# Antibody recognition of an archaeal adenosylmethionine decarboxylase

The target is adenosylmethionine decarboxylase from Archaea: MNGQHFILDAVCGTEERAKLDDEKLMQKVLSELPDVIKMNKLAAPFIVRGAEHNPGLTGVAIIETSNIVLHTFTETGKFSLDIFSVRQIDEEKVLEYMREKFNFKILRRNMFERL

The starting antibody Fv, numbered sequentially along each chain: VH: QVQLPESGPRLVKPSETLSLTCSVSGESVDARYARNTWIRQHPGKGLEWIGNIYYRGLTLYSPSLKTRLTISIDTSKNQFYLRLNSATAADTAVYYCARRSSSSSDSSSGNGGMDVWGQGTTVTVSS VL: DIVMTQSPLSLPVTPGEPASISCRSSQSLDDDDYFKYLDWYLQKPGQSPQLLIYLVSKRASGVPDRFSGSGSGTYFTLKISRVEAEDVGVYYCMQTSFDGSTFGQGTKVEIK

The predicted pose of the binder on its target:
């Protein structure tokens, strides 16, 4: 069994920054991404709004033996996506999904073997 | 229904500041997915994008105008504004405000077009 | 800065016949770096511009289905399947990218 950890750091343009502050959109993304990576959710996503001096959202999807974390940074237009899975992650499907929801430039992406 | 009347002086002297107001009715000027836009059209010419102002006051300006240009918003009056400093005769045009209506936007679809336009106001820069 | 070039600049038409307008961008609008949006606008004589098409091919509310948009990369087309007299005016494409928007120079459509 080869688990994986996918990391994506990205930046959105001005057109997209309002999406990074939208709790409903983050809820949708974290509810749908487990299906993209073929994993079962264990709970509804947990989402917290950052303090006024660090505006943005942090959300966590808790899934069977795995997790997804999404951070957004509304002043800079950046987001950071982390996916840990006990299975192989279809990176291209994850990117395709994220491209459907957000328009962004990739700053960094990495795939690491785990477990 | 969203409406966007433009207002401001129709005659501006050279070197003075061109100032216009767009009043937004039917939606909040600062709605999350609104895009508030200034566009102009010189006599007998095509459309020229001037700039946008978005949620929380983020702006994007045409590079050719950026050094003279300020776009701002007043949420208490539900208005957005154009200031173009150091006006010249080359700034003579019809000025439009336009907007992506928040009611037509889908947070999952990305960018909608400018589906609401003001009637336009002619500004002449002349001595 | 992305330059949008329209062709033709003047398009005389006969009612009932099809018409086609092209728009070419100086950079790809759908590369992997950042997706760029493409709209089409019509300015009828004496009127403000109105949105026809957004996201390359989606018709705005109330726009007749005789209007269609297509294209990818650097080449985009607006088609009118059967021109009507009310379709006269100047048609503009517009791109929106990371750095802002630019219009094409316009295509004047008029009855022969």
């Amino acid at each position: 069994m080869n688990g994986q950890h996918f990391i994506l750091d990205a930046v959105c343009g001005t057109e997209e920054r309002a999406k990074l502050d939208d709790e409903k959109l983050m809820q949708k993304v974290l509810s749908e991404l487990p299906d993209v990576i073929k994993m079962n959710k264990l709970a509804a996503p947990f989402i917290v709004r950052g303090a006024e001096h660090n505006p943005g959202l942090t959300g966590v999807a808790i899934i069977e033996t795995s997790n997804i974390v999404l951070h957004t940074f509304t002043e800079t237009g950046k987001f950071s996506l982390d996916i840990f899975s006990v299975r192989q992650i279809d990176e291209e499907k994850v990117l395709e999904y994220m491209r459907e929801k957000f328009n962004f430039k990739i700053l960094r992406r990495n795939m690491f073997e785990r477990l | 229904q969203v409406q966007l009347p433009e207002s401001g002086p129709r005659l501006v002297k050279p070197s003075e500041t061109l100032s216009l107001t767009c009043s937004v009715s039917g939606e909040s000027v600062d709605a999350r997915y609104a895009r508030n836009t200034w566009i102009r059209q010189h006599p007998g010419k095509g459309l020229e994008w001037i700039g946008n102002i978005y949620y929380r006051g983020l702006t994007l300006y045409s590079p050719s105008l950026k050094t003279r240009l300020t776009i701002s918003i007043d949420t208490s009056k539900n208005q957005f504004y154009l200031r173009l400093n150091s006006a010249t005769a080359a700034d003579t045009a019809v000025y439009y405000c336009a907007r992506r209506s928040s009611s037509s936007s889908d947070s999952s679809s990305g960018n909608g077009g400018m589906d609401v336009w003001g009637q336009g106001t002619t500004v002449t820069v002349s001595s | 800065d992305i330059v949008m070039t329209q062709s033709p600049l003047s398009l005389p038409v006969t009612p009932g016949e099809p018409a086609s307008i092209s728009c070419r961008s100086s950079q790809s609008l759908d590369d992997d770096d950042y997706f760029k949006y493409l709209d089409w606008y019509l300015q009828k004589p004496g009127q403000s511009p109105q949105l026809l098409i957004y996201l390359v091919s989606k018709r705005a509310s109330g726009v007749p289905d005789r209007f269609s948009g297509s294209g990818s990369g650097t080449y985009f087309t607006l088609k009118i399947s059967r021109v009507e007299a009310e379709d006269v005016g100047v048609y503009y494409c517009m791109q929106t990218s990371f750095d802002g928007s630019t219009f094409g120079q316009g295509t004047k459509v008029e009855i022969k």

All structures and binding outcomes here are computed predictions, and none has been measured.

## The heavy chain against the target's helix

The first candidate carries three heavy-chain substitutions: Y to H at position 33, L to H at position 58 and S to Q at position 108. In the starting design, which is the initial reference, Y33 lies against target A18 and K19 and hydrogen-bonds to D22. L58 rests on target T14 and R17, and S108 grazes K19 and K101. Computed binding holds about level, so the reference stands. H33 loosens its contacts, H58 adds a hydrogen bond to target R17, and Q108 remains peripheral. A loss and a gain may be cancelling.

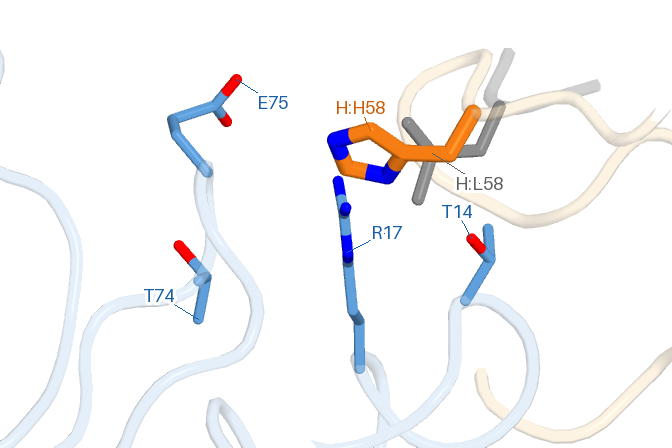
Heavy L to H at position 58 near target T14, R17, T74 and E75, with the old side chain gray, the new one orange and the target blue. Each close-up shows one of several predicted models, with close polar atoms joined by dashes; some don't hold up in repeat predictions, and the text doesn't count them.

Next comes L to A at heavy position 58 alone, shortening the side chain that rests on target T14 and R17. Computed binding goes up, and this candidate becomes the reference. Alanine only brushes those residues, while heavy Y55 now settles against target D21. The leucine's contacts seem dispensable, though the new packing cannot fully explain the gain, since it also appeared in the first candidate.

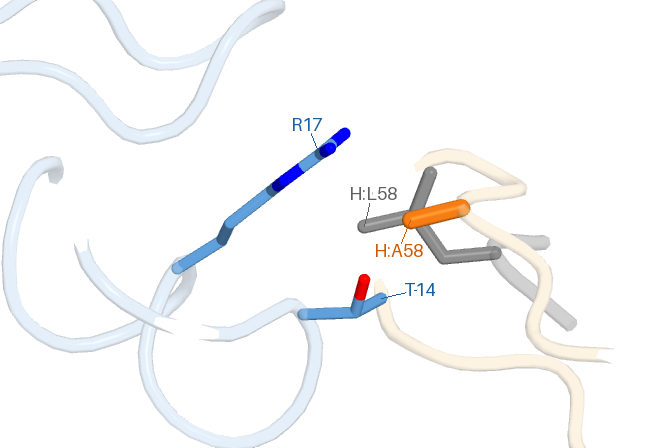
Heavy L to A at position 58, beside target T14 and R17.

Y to W at heavy position 33 enlarges the ring that meets target A18, K19 and D22. Computed binding drops sharply. No reliable complex is predicted, so there are no new contacts to inspect, but the indole may be too bulky for this spot on the helix.

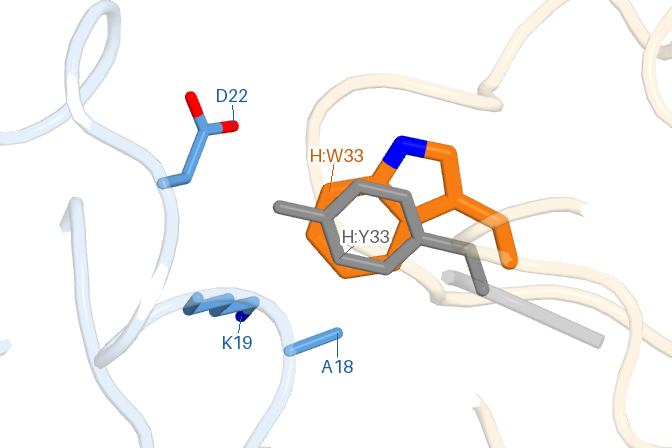
Heavy Y to W at position 33, with target A18, K19 and D22.

## The surface around target G13 and E15

Two light-chain substitutions follow: Y to L at position 34 and F to N at position 98. Y34 spreads over target G13, N103, F104 and K105, hydrogen-bonding to N103 and the G13 backbone, while F98 covers V11, C12, G13 and K105. Computed binding goes down a long way. L34 scarcely reaches target N103, and N98 holds only G13, with a hydrogen bond to its backbone. Glycine leaves the main chain exposed for flat rings to lie on, so losing both rings is a plausible cause.

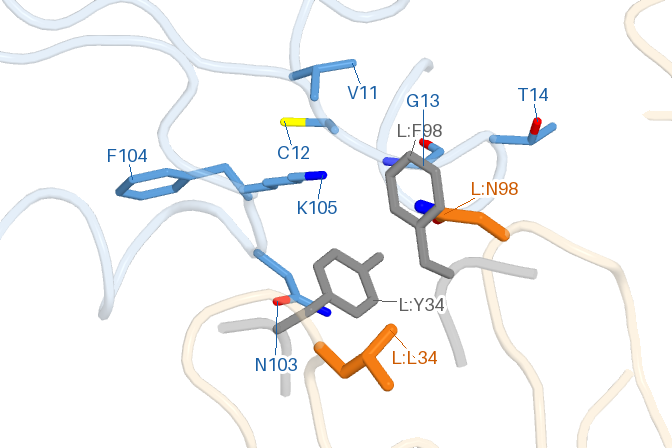
Light Y to L at position 34 and F to N at position 98, with target V11 through T14 and N103 through K105.

Another candidate combines Y to F at heavy position 54, R to K at heavy position 100 and F to L at light position 35. Y54 lies on target T14 and E15 and hydrogen-bonds to E15, R100 forms a salt bridge with E15, and F35 bonds to N103 through its backbone. Computed binding goes up, and all three substitutions enter the reference. F54 keeps the packing without the hydroxyl, K100 just touches target E15, and L35 preserves the backbone bond. Heavy R32 also gains a hydrogen bond to the backbone of target A18. With polar contacts to E15 lost, the improvement has no clear explanation.

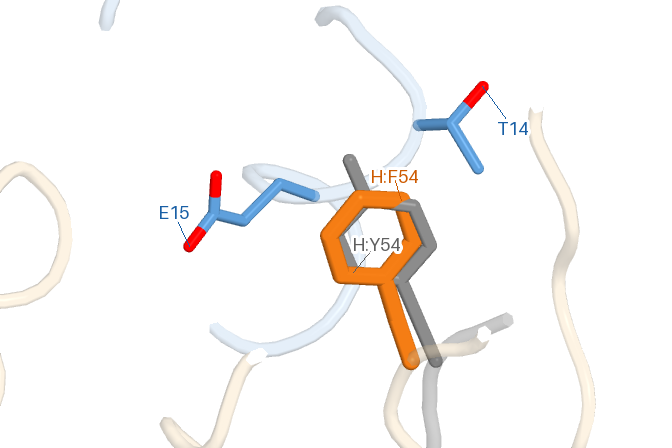
Heavy Y to F at position 54, against target T14 and E15.

F to R at heavy position 54 is then joined by D to Q at light position 33 and F to E at light position 98. The old residues touch target T14 and E15, K105, and the C12, G13 and K105 patch, respectively. The result is a large fall in computed binding. The antibody shifts on the target, and R54 makes little contact despite the nearby acid, E15. Q33 adds a backbone bond to target R99, and E98 hydrogen-bonds to T14. These polar links apparently cannot replace the aromatic packing.

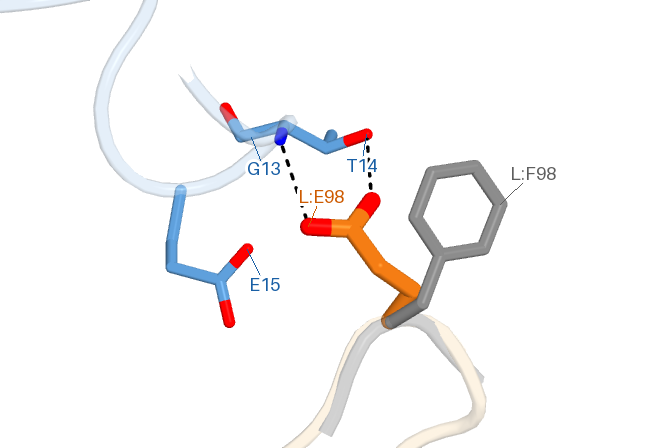
Light F to E at position 98 near target G13, T14 and E15, with the old binder laid onto the new pose.

Y to V at heavy position 55 comes with F to D at light position 98. Y55 lies on target A18 and D21 and hydrogen-bonds to D21, while F98 covers C12, G13 and K105. Computed binding goes down steeply, and no dependable pose emerges. Valine lacks tyrosine's reach and hydroxyl, and aspartate puts a charge where a nonpolar ring sat. Either could be responsible.

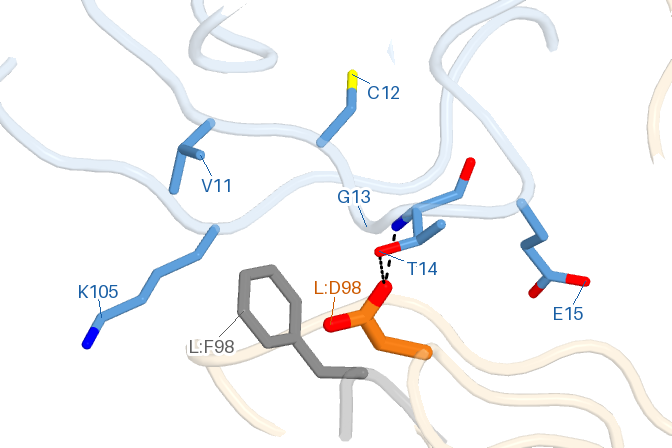
Light F to D at position 98, with target V11 through E15 and K105.

## The CDR1 loops and their neighbors

The next pair is in the heavy chain: R to I at position 32 and T to Q at position 59. R32 lies along target A18, D21 and D22, bonding to the backbone of A18 and D21 and forming a salt bridge with D21. T59 only skims target T14. Computed binding falls far below the reference. I32 retains just the packing on A18, and Q59 stays marginal. The likelier cause is the loss of arginine, whose length and hydrogen-bond donors suit this acidic end of the helix.

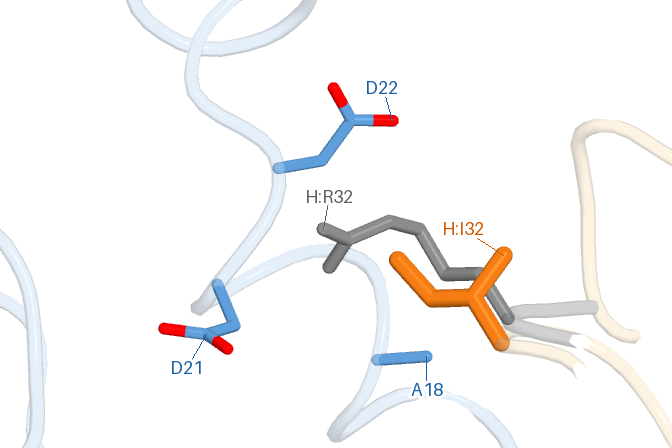
Heavy R to I at position 32, with target A18, D21 and D22.

R to Y at heavy position 35, T to S at heavy position 59 and Y to I at light position 34 are made together. R35 forms a salt bridge with target E15, T59 skims T14, and Y34 spans G13 and N103 through K105. Here computed binding goes down heavily. Neither heavy Y35 nor light I34 keeps a stable contact, and S59 still barely meets target T14. A charge pair and a broad packing surface vanish at once, so their costs cannot be separated.

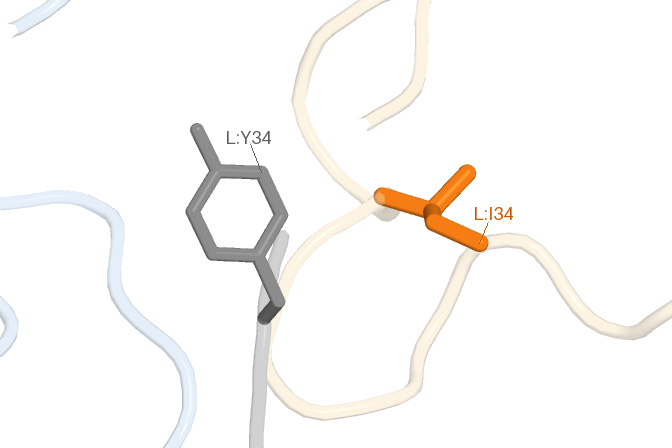
Light Y to I at position 34, with the old binder laid onto the new pose and no target residue near enough to draw.

Y to W at light position 34 is a lone substitution at the ring that spans target G13 and N103 through K105. Computed binding drops by a wide margin. W34 only grazes target R99 and N103, and the bond to the G13 backbone is gone. Since leucine and isoleucine also lose this footprint, the site seems to favor tyrosine's particular shape over hydrophobicity or aromaticity in general.

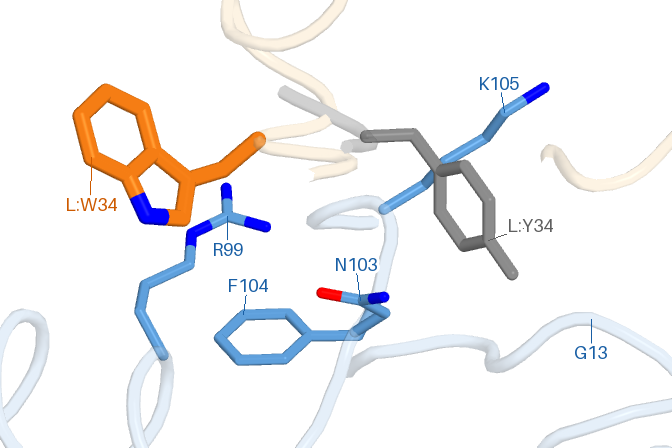
Light Y to W at position 34, with target G13, R99, N103, F104 and K105.

In the heavy chain, Y to L at position 33 accompanies G to Q at position 110. Y33 meets target A18, K19 and D22, and G110 just touches E15. Computed binding is much lower. L33 has no lasting contact, Q110 brushes target E15, E16 and K19, and heavy R35 loses its salt bridge to E15. Glutamine may crowd that charge pair. Position 33 may also prefer a modest ring, as histidine was tolerated alongside other substitutions and tryptophan was not.

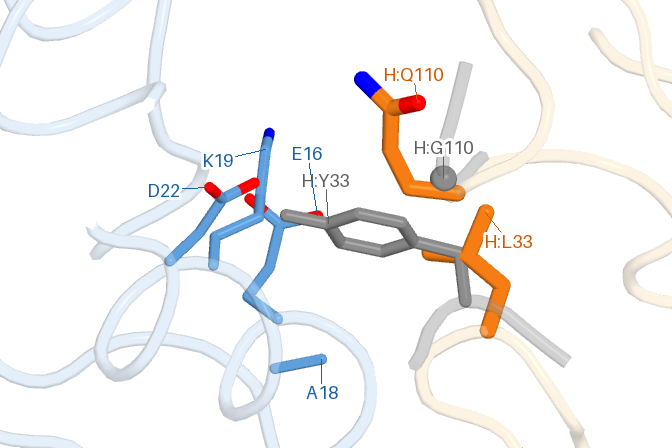
Heavy Y to L at position 33 and G to Q at position 110, with target E16, A18, K19 and D22.

## Heavy CDR2 and the target's acidic residues

A further candidate has F to T at heavy position 54, R to Y at heavy position 56 and L to S at light position 35. F54 lies on target T14 and E15, R56 forms a salt bridge with D21, and L35 makes a backbone bond to N103. Computed binding goes down drastically, with no trustworthy pose. Serine could in principle keep a backbone bond, which makes the lost ring and positive charge the more obvious suspects.

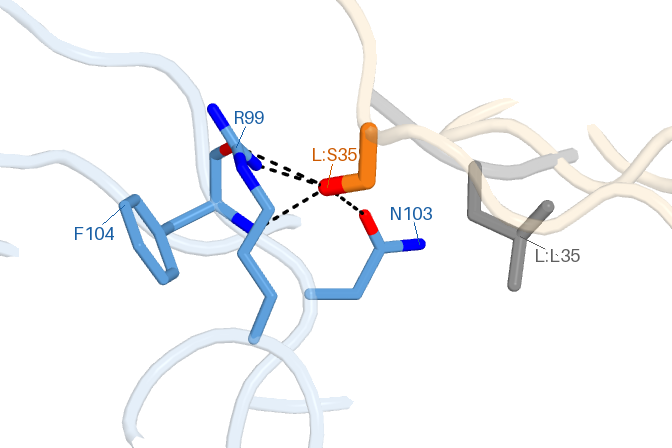
Light L to S at position 35, near target R99, N103 and F104.

R to K at heavy position 56 is paired with Y to R at light position 37. R56 bridges to target D21 while sitting near the like-charged R49, and Y37 hydrogen-bonds to N103. Computed binding goes up, making this the new reference. K56 keeps both the salt bridge and the uneasy proximity to target R49, while R37 forms a new salt bridge with E15. That added charge pair is a plausible source of the gain, although neither substitution is tested alone.

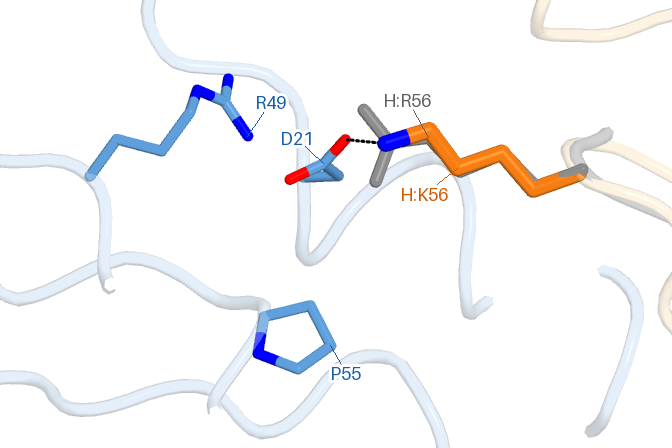
Heavy R to K at position 56, with target D21, R49 and P55.

## The CDR3 loops and adjoining positions

F to M at heavy position 54 arrives with S to R at heavy position 109. F54 rests on target T14 and E15, and the backbone of S109 bonds to K19. Computed binding suffers a large drop. M54 keeps the same partners, but R109 loses the backbone bond and only brushes target E16, K19 and E100. Arginine may be unwelcome beside a lysine, or flexible methionine may pack less well than a ring. The contacts do not settle which.

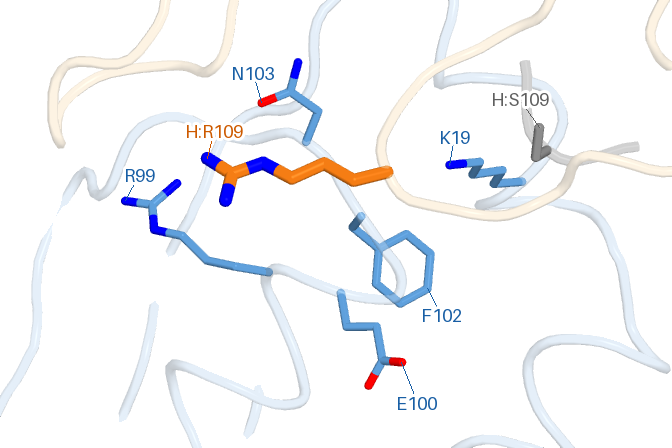
Heavy S to R at position 109 near target K19, R99, E100, F102 and N103, with the old binder laid onto the new pose.

Next are S to T at heavy position 108 and F to N at light position 98. S108 hardly touches target K19, whereas F98 covers V11, C12, G13 and K105. Computed binding goes down. T108 makes no consistent contact, N98 holds only target G13, and light Y34 loses its own packing on G13. Because position 108 touched so little, the missing phenyl ring is the likelier cause.

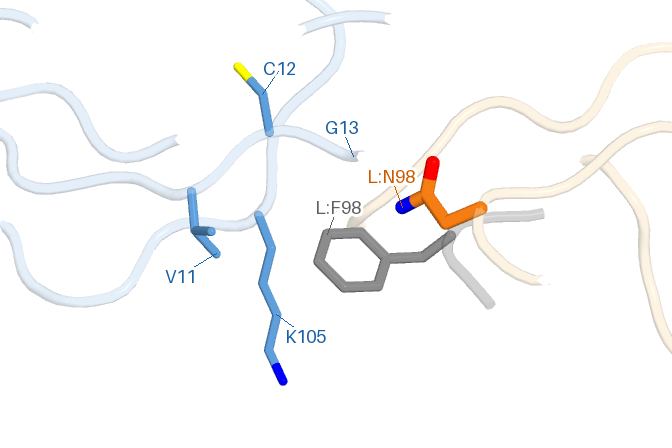
Light F to N at position 98, with target V11, C12, G13 and K105.

Three light-chain substitutions are then combined: L to T at position 35, R to H at position 37 and F to S at position 98. L35 makes the backbone bond to target N103, R37 pairs with E15, and F98 covers V11 through G13 and K105. Computed binding goes down sharply. T35 keeps the backbone bond, but H37 merely grazes target N103 and S98 scarcely meets G13 and T14. The lost salt bridge and ring probably both matter.

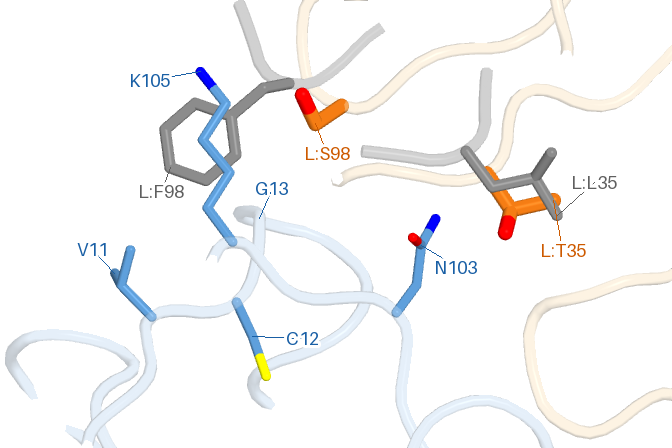
Light F to S at position 98 and L to T at position 35, with target V11, C12, G13, N103 and K105.

## What the target asks of a binder

The best design is the reference that introduced heavy K56 and light R37. It also carries heavy F54, A58 and K100 and light L35. Its interface is confidently predicted, and its computed binding is far above that of the starting design.

Its sequence is: VH: QVQLPESGPRLVKPSETLSLTCSVSGESVDARYARNTWIRQHPGKGLEWIGNIFYKGATLYSPSLKTRLTISIDTSKNQFYLRLNSATAADTAVYYCARKSSSSSDSSSGNGGMDVWGQGTTVTVSS VL: DIVMTQSPLSLPVTPGEPASISCRSSQSLDDDDYLKRLDWYLQKPGQSPQLLIYLVSKRASGVPDRFSGSGSGTYFTLKISRVEAEDVGVYYCMQTSFDGSTFGQGTKVEIK

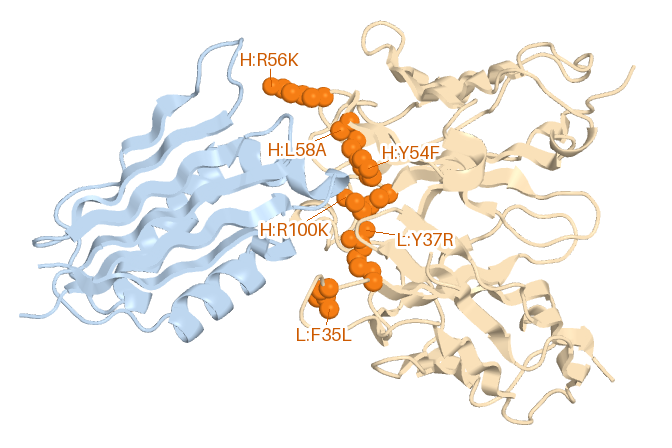
The whole final complex, with the target pale blue, the binder pale orange and side chains that differ from the start as orange spheres.

The predictions favor aromatic packing supported by well-placed positive charge. Light Y34 and F98 cover the surface around target G13 and K105. Along the target's helix, heavy Y33, F54 and Y55 supply further rings, and position 54 can do without its hydroxyl. Heavy R35 and light R37 pair with target E15, heavy K56 pairs with D21, and heavy R32 reaches the backbone of A18 and D21. Alanine is preferred to leucine at heavy position 58, while light position 35 touches the target through its backbone and accepts leucine.

The predictions argue most directly against tryptophan at heavy position 33 or light position 34, each tested alone. Combined substitutions also warn against polar residues at light position 98, aliphatic residues in place of the contacting tyrosines, losing the ring at heavy position 54, and removing the positive side chains that face target E15 and D21.